# Mutating a nanobody against a PTS sugar transporter

The target is a PTS sugar transporter from Actinomycetes, possibly a single domain of it: MSTADAIISGLGGAANIVEIEACITRLRTEVKDGSLVDEAALKAAGAHGVLRSGSVVQVVVGPVADTLAEDIEDLL

The starting binder is a nanobody, numbered sequentially along its chain: EVQLVESGGGLVQAGGSLRLSCAASGRTDGILGMGWFRQAPGKERTFVARISWKTGATYYADSVKGRFTISRDNAKNTVYLQMNSLKPEDTAIYYCAALYKISTGRIRLYWGQGTQVTVSS

Modelled complex:
């Protein structure tokens, strides 16, 4: 399972994802249902932090954010 | 905005066939691909099939390989799901989804309202 696969799963799967944007060191994501987001799984996938505000979930991944966003794009 | 409208659902006996359609409208220039998910009663929404808008490459869930075929009509911004050899386990609401590239590094998923498929034994 790739890092991108693990992040999609930790966000609640593709069906839970509304939008993903790479912001330098973060993936800024919008999800349908925040209760499906598994913060522990995201940290296990390599996230340094997870910031949640309603349906917006920011996953701090470091300088690989742009690469991860492209990888996720290819898997969706 | 992109709007997706599904059609073609219905009631069919096991072993039968149905063809679903999903038409995309609005700002369709950024669509990277389209696909189908399904949700059975009391279950999570799961992937069924997708097709790349650029390359035409297709991908299927293992449970539908060999029975379902996804195809597209680029002139109409429409994707189709031909469902053959239907089983009661295929009973679900089928949702169309579109992957849209807003800009480099920024993508969005759009969803239709769903169409009911019921397969009786």
């Amino acid at each position: 399972m790739s890092t991108a696969d693990a992040i999609i799963s930790g966000l609640g799967g593709a069906a839970n994802i509304v939008e993903i944007e790479a912001c330098i060191t973060r993936l800024r994501t919008e999800v349908k249902d925040g209760s499906l987001v598994d913060e522990a799984a995201l940290k296990a996938a390599g996230a340094h932090g997870v910031l949640r505000s309603g349906s917006v979930v920011q996953v701090v991944v470091g300088p690989v954010a742009d690469t991860l966003a492209e990888d996720i794009e290819d898997l969706l | 905005e992109v709007q997706l409208v599904e059609s073609g659902g219905g009631l069919v006996q096991a072993g039968g066939s149905l063809r679903l359609s999903c038409a995309a409208s609005g700002r369709t220039d950024g669509i990277l691909g389209m696909g189908w998910f399904r949700q059975a009663p009391g279950k999570e929404r799961t992937f069924v099939a997708r097709i790349s808008w650029k390359t035409g490459a297709t991908y299927y869930a293992d449970s539908v390989k060999g029975r379902f075929t996804i195809s597209r009509d680029n002139a109409k911004n429409t994707v189709y799901l031909q469902m053959n050899s239907l089983k009661p386990e295929d009973t679900a609401i089928y949702y169309c989804a579109a992957l849209y590239k807003i800009s480099t590094g920024r993508i969005r998923l759009y969803w239709g309202q769903g169409t009911q498929v019921t397969v009786s034994s």

All structures and outcomes here are computed rather than measured, so even a believable effect on binding remains a prediction.

## Step 1: R108L

What happens when leucine replaces R108 in the binder's CDR3?

Predicted affinity is far lower than for the parent, the best design so far and here the starting nanobody. R108 lies against target V18 and E19 and forms a salt bridge with E19. Leucine cannot pair with that charge, which may be why the variant has no reliable placement on the target.

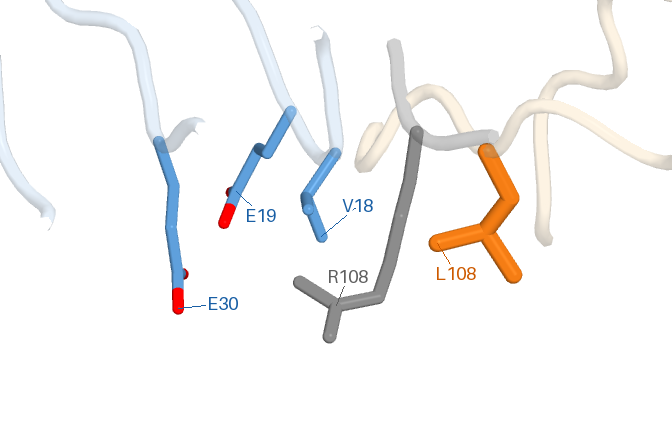
R108L beside target V18, E19 and E30, with the old side chain gray, the new one orange and target residues blue. Here and below, any dashes link polar atoms that lie close in one sampled model; the text goes by what most predictions agree on, which may be fewer bonds.

## Step 2: R106K

How does lysine compare with arginine at CDR3 position 106?

Predicted affinity is about the same, and the parent stays. R106 touches target E19 and E21 and forms salt bridges with both, whereas K106 only rests against E21. Keeping a positive charge near these glutamates may be enough, even without steady bridges.

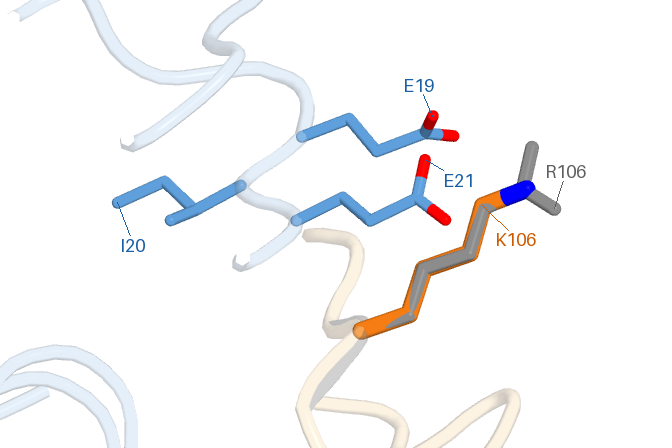
R106K with target E19, I20 and E21.

## Step 3: R50I

What does isoleucine do in place of R50 in CDR2?

It leaves predicted affinity much lower. R50 hydrogen-bonds to the backbone of target L75 and touches L76, the last residue of the chain. Isoleucine's short, uncharged side chain cannot donate that bond, a likely reason the model finds no convincing complex.

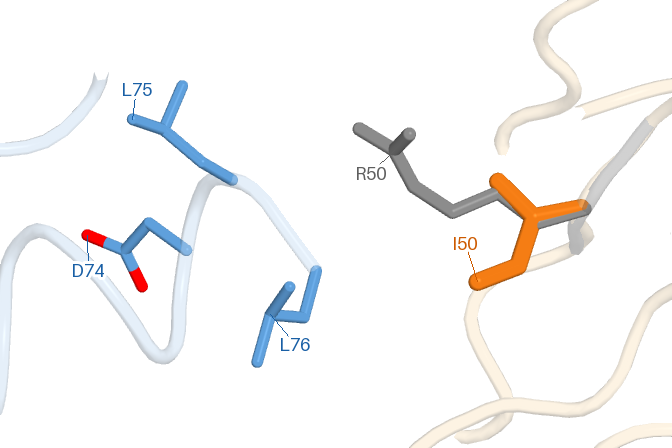
R50I laid onto the parent's pose, with target D74, L75 and L76.

## Step 4: R108F

How does an aromatic ring fare at binder position 108?

Predicted affinity is again far lower, with no dependable pose. Phenylalanine is larger than leucine but equally unable to form arginine's salt bridge with target E19. Together, these variants suggest that hydrophobic bulk cannot replace a polar partner for that glutamate.

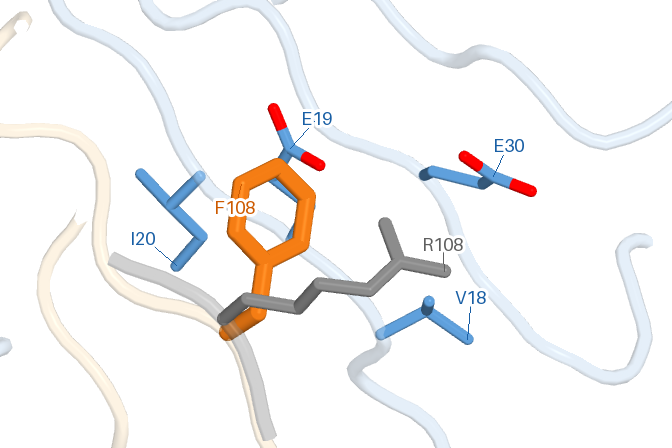
R108F overlaid on the parent's pose, with target V18, E19, I20 and E30.

## Step 5: G105P

What follows from putting proline at G105 in CDR3?

The variant has much lower predicted affinity, and its placement is uncertain. G105 forms a backbone-to-backbone hydrogen bond with A22 on a target strand. Proline lacks an amide hydrogen and restricts the backbone's shape, and either property could disturb this pairing.

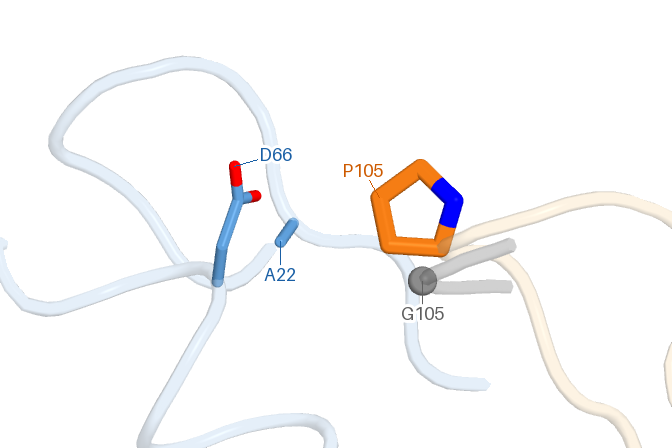
G105P near target A22 and D66.

## Step 6: I107F

What changes when I107 in CDR3 becomes phenylalanine?

Predicted affinity is higher, and this design becomes the parent. I107 pairs its backbone with target I20 and touches I20 and E73. F107 keeps all of that and also reaches I72 and L76, so the ring probably fills the hydrophobic space between strand and helix more completely. Binder R50 also gains a hydrogen bond to the backbone of target L76.

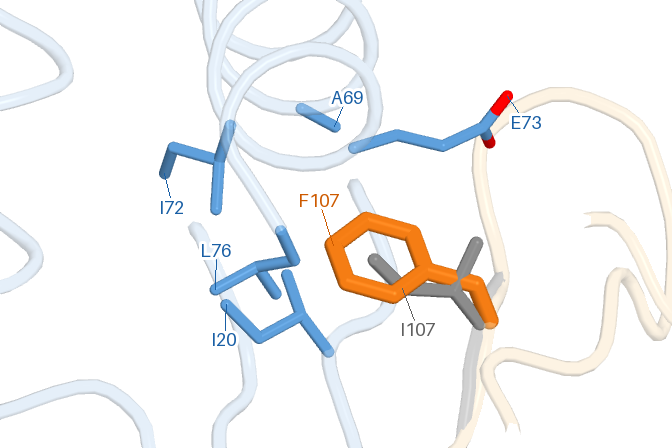
I107F among target I20, A69, I72, E73 and L76.

## Step 7: L32I, R50K and F107P

How do these mutations, one in each CDR, act together?

Predicted affinity is far lower, and no trustworthy pose emerges. In the parent, binder L32 touches target E73, R50 bonds to the backbone of L75 and L76, and F107 pairs with I20. Proline is a plausible culprit, since it removes both the aromatic ring and a backbone donor, but its effect cannot be separated from the others.

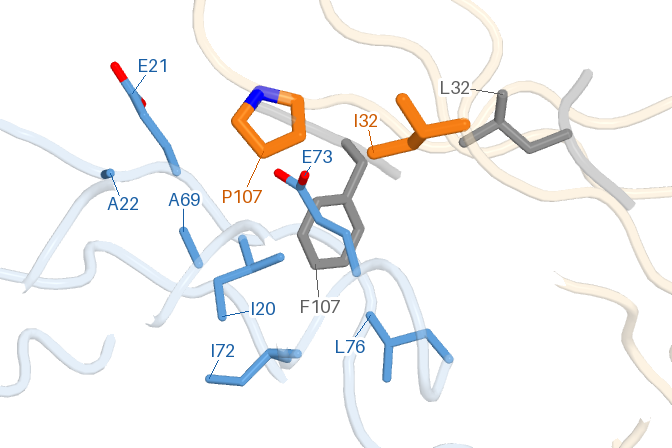
F107P and L32I with target I20, E21, A22, A69, I72, E73 and L76.

## Step 8: R106L

What is the effect of leucine at binder position 106?

Predicted affinity is lower. L106 touches target E19 and E21 but cannot form arginine's salt bridges, and binder R50 loses its bond to the backbone of target L76. Since lysine makes little difference here, positive charge seems to be the useful property.

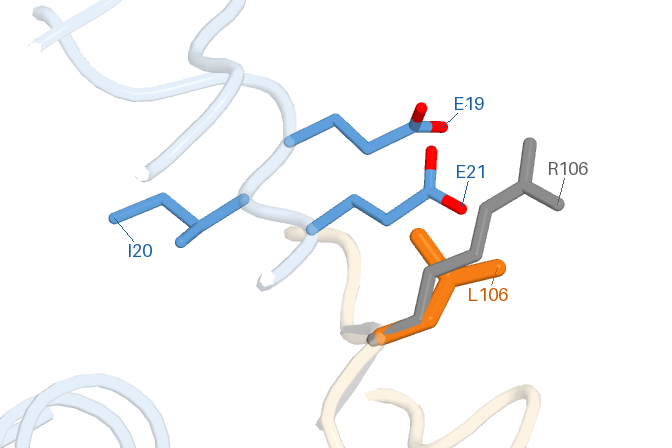
R106L with target E19, I20 and E21.

## Step 9: S52K

What happens when S52 in CDR2 becomes lysine?

The result is higher predicted affinity, and S52K joins I107F in the parent. Serine makes no lasting contact with the target, while the longer lysine hydrogen-bonds to the backbone of target D74 and L76. Binder R50 gives up its own bond to L76. A positive side chain probably suits the exposed backbone oxygens at this acidic end of the chain.

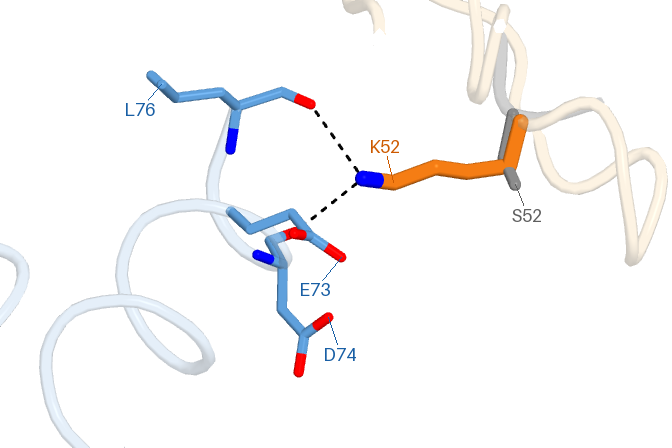
S52K beside target E73, D74 and L76.

## Step 10: F107Y

What difference does a hydroxyl make on the binder's ring at 107?

It makes predicted affinity lower. Y107 keeps the backbone pairing with target I20 and the contact with E73, and adds a hydrogen bond to E70, but no longer packs against I20, I72 or L76. Among other shifts, the salt bridge to target E73 passes from binder K101 to K52. The new polar contact apparently does not repay the lost hydrophobic packing.

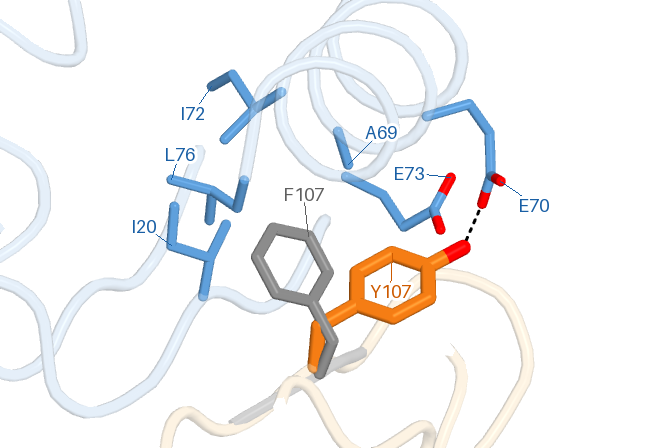
F107Y among target I20, A69, E70, I72, E73 and L76.

## Step 11: G105V, R106K and R108H

How does CDR3 respond to this set of mutations?

Predicted affinity comes out lower. V105 keeps the backbone bond to target A22 and adds packing against A22 and D66, while K106 here retains the salt bridges to E19 and E21. H108 trades arginine's salt bridge with E19 for a hydrogen bond and loses touch with V18. That trade fits the earlier results at 108, though no single mutation can be blamed.

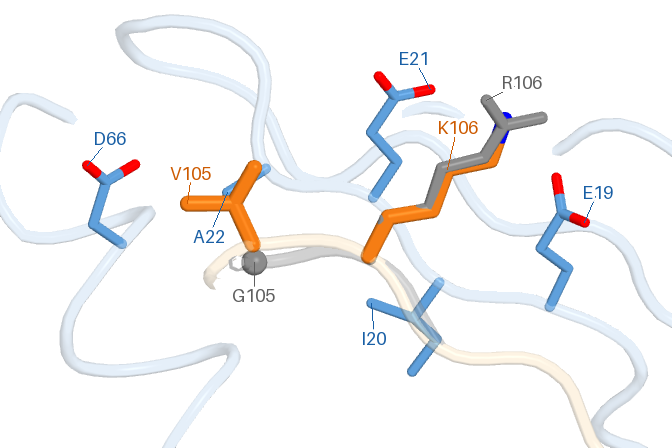
G105V and R106K with target E19, I20, E21, A22 and D66.

## Step 12: F107L

How does leucine compare with phenylalanine at binder position 107?

With leucine, predicted affinity is lower. The backbone still pairs with target I20, but the side chain touches only E73 and no longer reaches I20, I72 or L76. Binder R106 also loses its salt bridge to target E21. Being hydrophobic seems insufficient here without the size and shape of the ring.

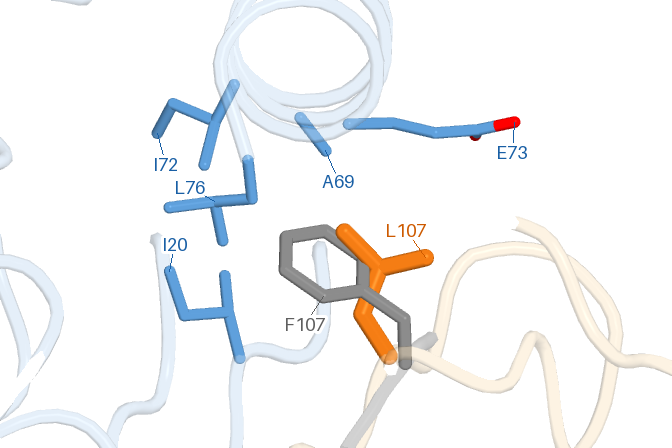
F107L among target I20, A69, I72, E73 and L76.

## Step 13: R106M, F107S and L109F

What do these CDR3 substitutions do in combination?

They give far lower predicted affinity and no credible binding pose. Methionine removes the charge facing target E19 and E21, and serine removes the ring packed against I20 and I72. Binder L109, which touches target I17 and pairs its backbone with V18, grows larger. Earlier steps make the first two changes suspect, but none is tested separately here.

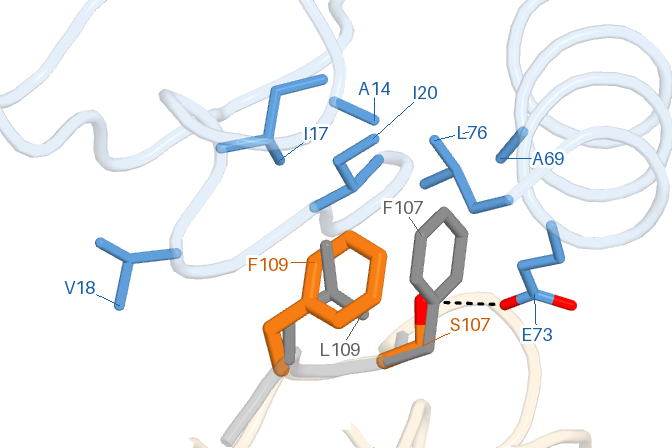
F107S and L109F with target A14, I17, V18, I20, A69, E73 and L76.

## Step 14: L32R, L99Y and F107H

What comes of changing CDR1 position 32 along with CDR3 positions 99 and 107?

Predicted affinity is much lower, and the model cannot place the binder with confidence. In the parent, binder L32, L99 and F107 all touch target E73, and the latter two also touch L76. Each replacement is more polar and two are bulkier, so the packing may be disrupted, though the individual effects are unknown.

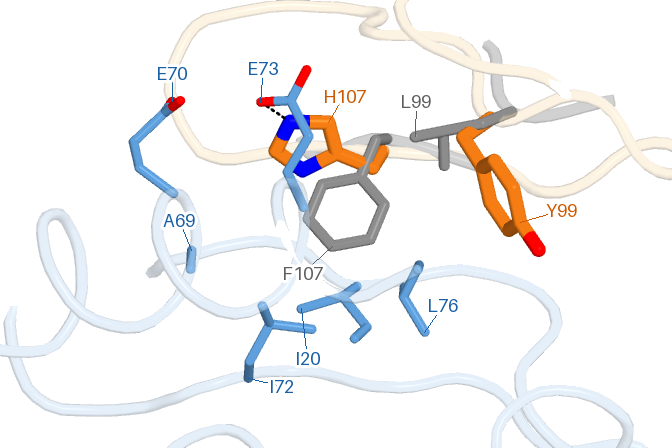
F107H and L99Y with target I20, A69, E70, I72, E73 and L76.

## Step 15: L99A

What happens when the binder's L99 is shortened to alanine?

Predicted affinity is far lower. L99 sits against target E73 and L76, whereas alanine only grazes L76. Binder K101 also loses its salt bridge to E73, and W111 its contact with target K32. Binder R50 and K52 find new backbone bonds, but these apparently cannot offset the gap that leucine leaves.

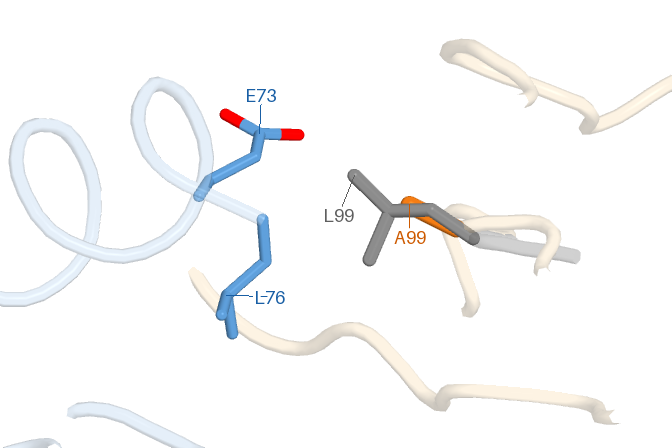
L99A beside target E73 and L76.

## Step 16: G33T, K101R and L109F

How does a CDR1 mutation at 33 combine with CDR3 mutations at 101 and 109?

Predicted affinity is higher, and all three are carried forward. G33 has no steady contact, while T33 touches target L76 and hydrogen-bonds to its backbone. R101 preserves lysine's salt bridge to E73. F109 keeps the backbone pairing with V18 but packs against L76 instead of I17.

Meanwhile, binder R50 and F107 stop packing against L76, and L99 against E73. A better fit around L76 may explain the gain, but the credit belongs to the set. The presence of L109F also suggests that it does not alone account for the result of step 13.

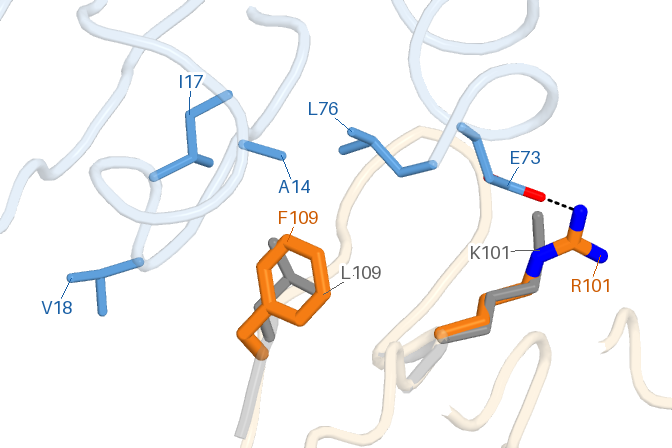
L109F and K101R with target A14, I17, V18, E73 and L76.

## Step 17: I102N

What does asparagine do in place of I102 in CDR3?

Predicted affinity is far lower, with no reliable pose. I102 only brushes target E19, so its contacts do not explain so large an effect. It might help hold the loop in shape.

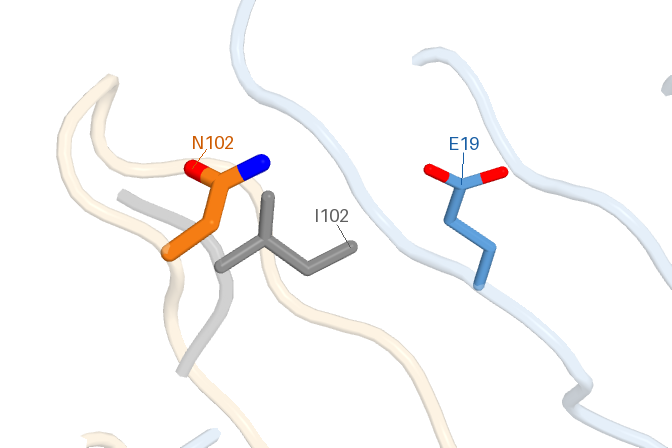
I102N near target E19.

## Step 18: R50E

What is the effect of reversing the charge at binder position 50?

The reversal brings much lower predicted affinity and leaves the binder's placement in doubt. R50 hydrogen-bonds to the backbone of target L75. Like isoleucine, glutamate cannot donate that bond, and its negative charge is probably also repelled by the acidic end of the target.

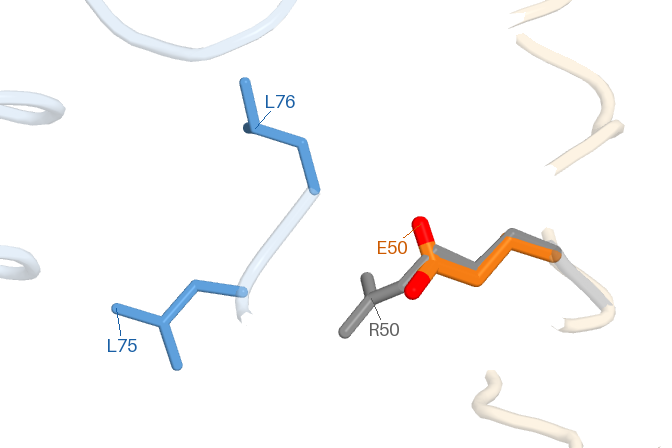
R50E laid onto the parent's pose, with target L75 and L76.

## The final design

The best design is the one from step 16, carrying G33T, S52K, K101R, I107F and L109F. Its predicted affinity is far higher than that of the starting nanobody, and its interface is modelled with confidence.

Its sequence is: EVQLVESGGGLVQAGGSLRLSCAASGRTDGILTMGWFRQAPGKERTFVARIKWKTGATYYADSVKGRFTISRDNAKNTVYLQMNSLKPEDTAIYYCAALYRISTGRFRFYWGQGTQVTVSS

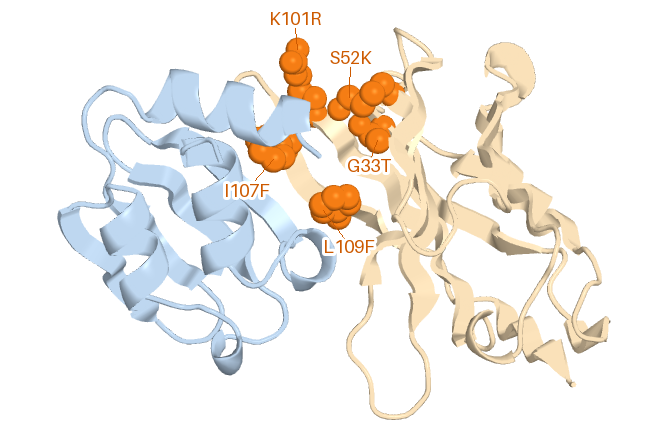
The whole final complex, with the target pale blue, the binder pale orange and side chains that differ from the start as orange spheres.

## What this target wants from a binder

The predictions favor a CDR3 that runs along the target's strand, with binder positions 105, 107 and 109 pairing their backbones with A22, I20 and V18. Positive side chains suit the glutamates on that strand: arginine at 108 for E19, and arginine or lysine at 106 for E19 and E21.

Among the residues tried at binder position 107, the predictions prefer phenylalanine, which ends up against target I20, A69, I72 and E73. Target L76 is surrounded by binder L99, T33 and F109, the last two supported only as part of a combination. Long, positive hydrogen-bond donors at 50 and 52 suit the target's backbone from E73 to L76, and a positive residue at 101 pairs with E73. Framework residues F37, R45 and W111 contact target A15, though their importance is untested.

The predictions argue against proline in the paired stretch, hydrophobic replacements for the arginines at 50, 106 and 108, and a negative charge at 50. They also disfavor shrinking L99, replacing F107 with leucine or tyrosine, and putting asparagine at 102, despite how little that position touches the target.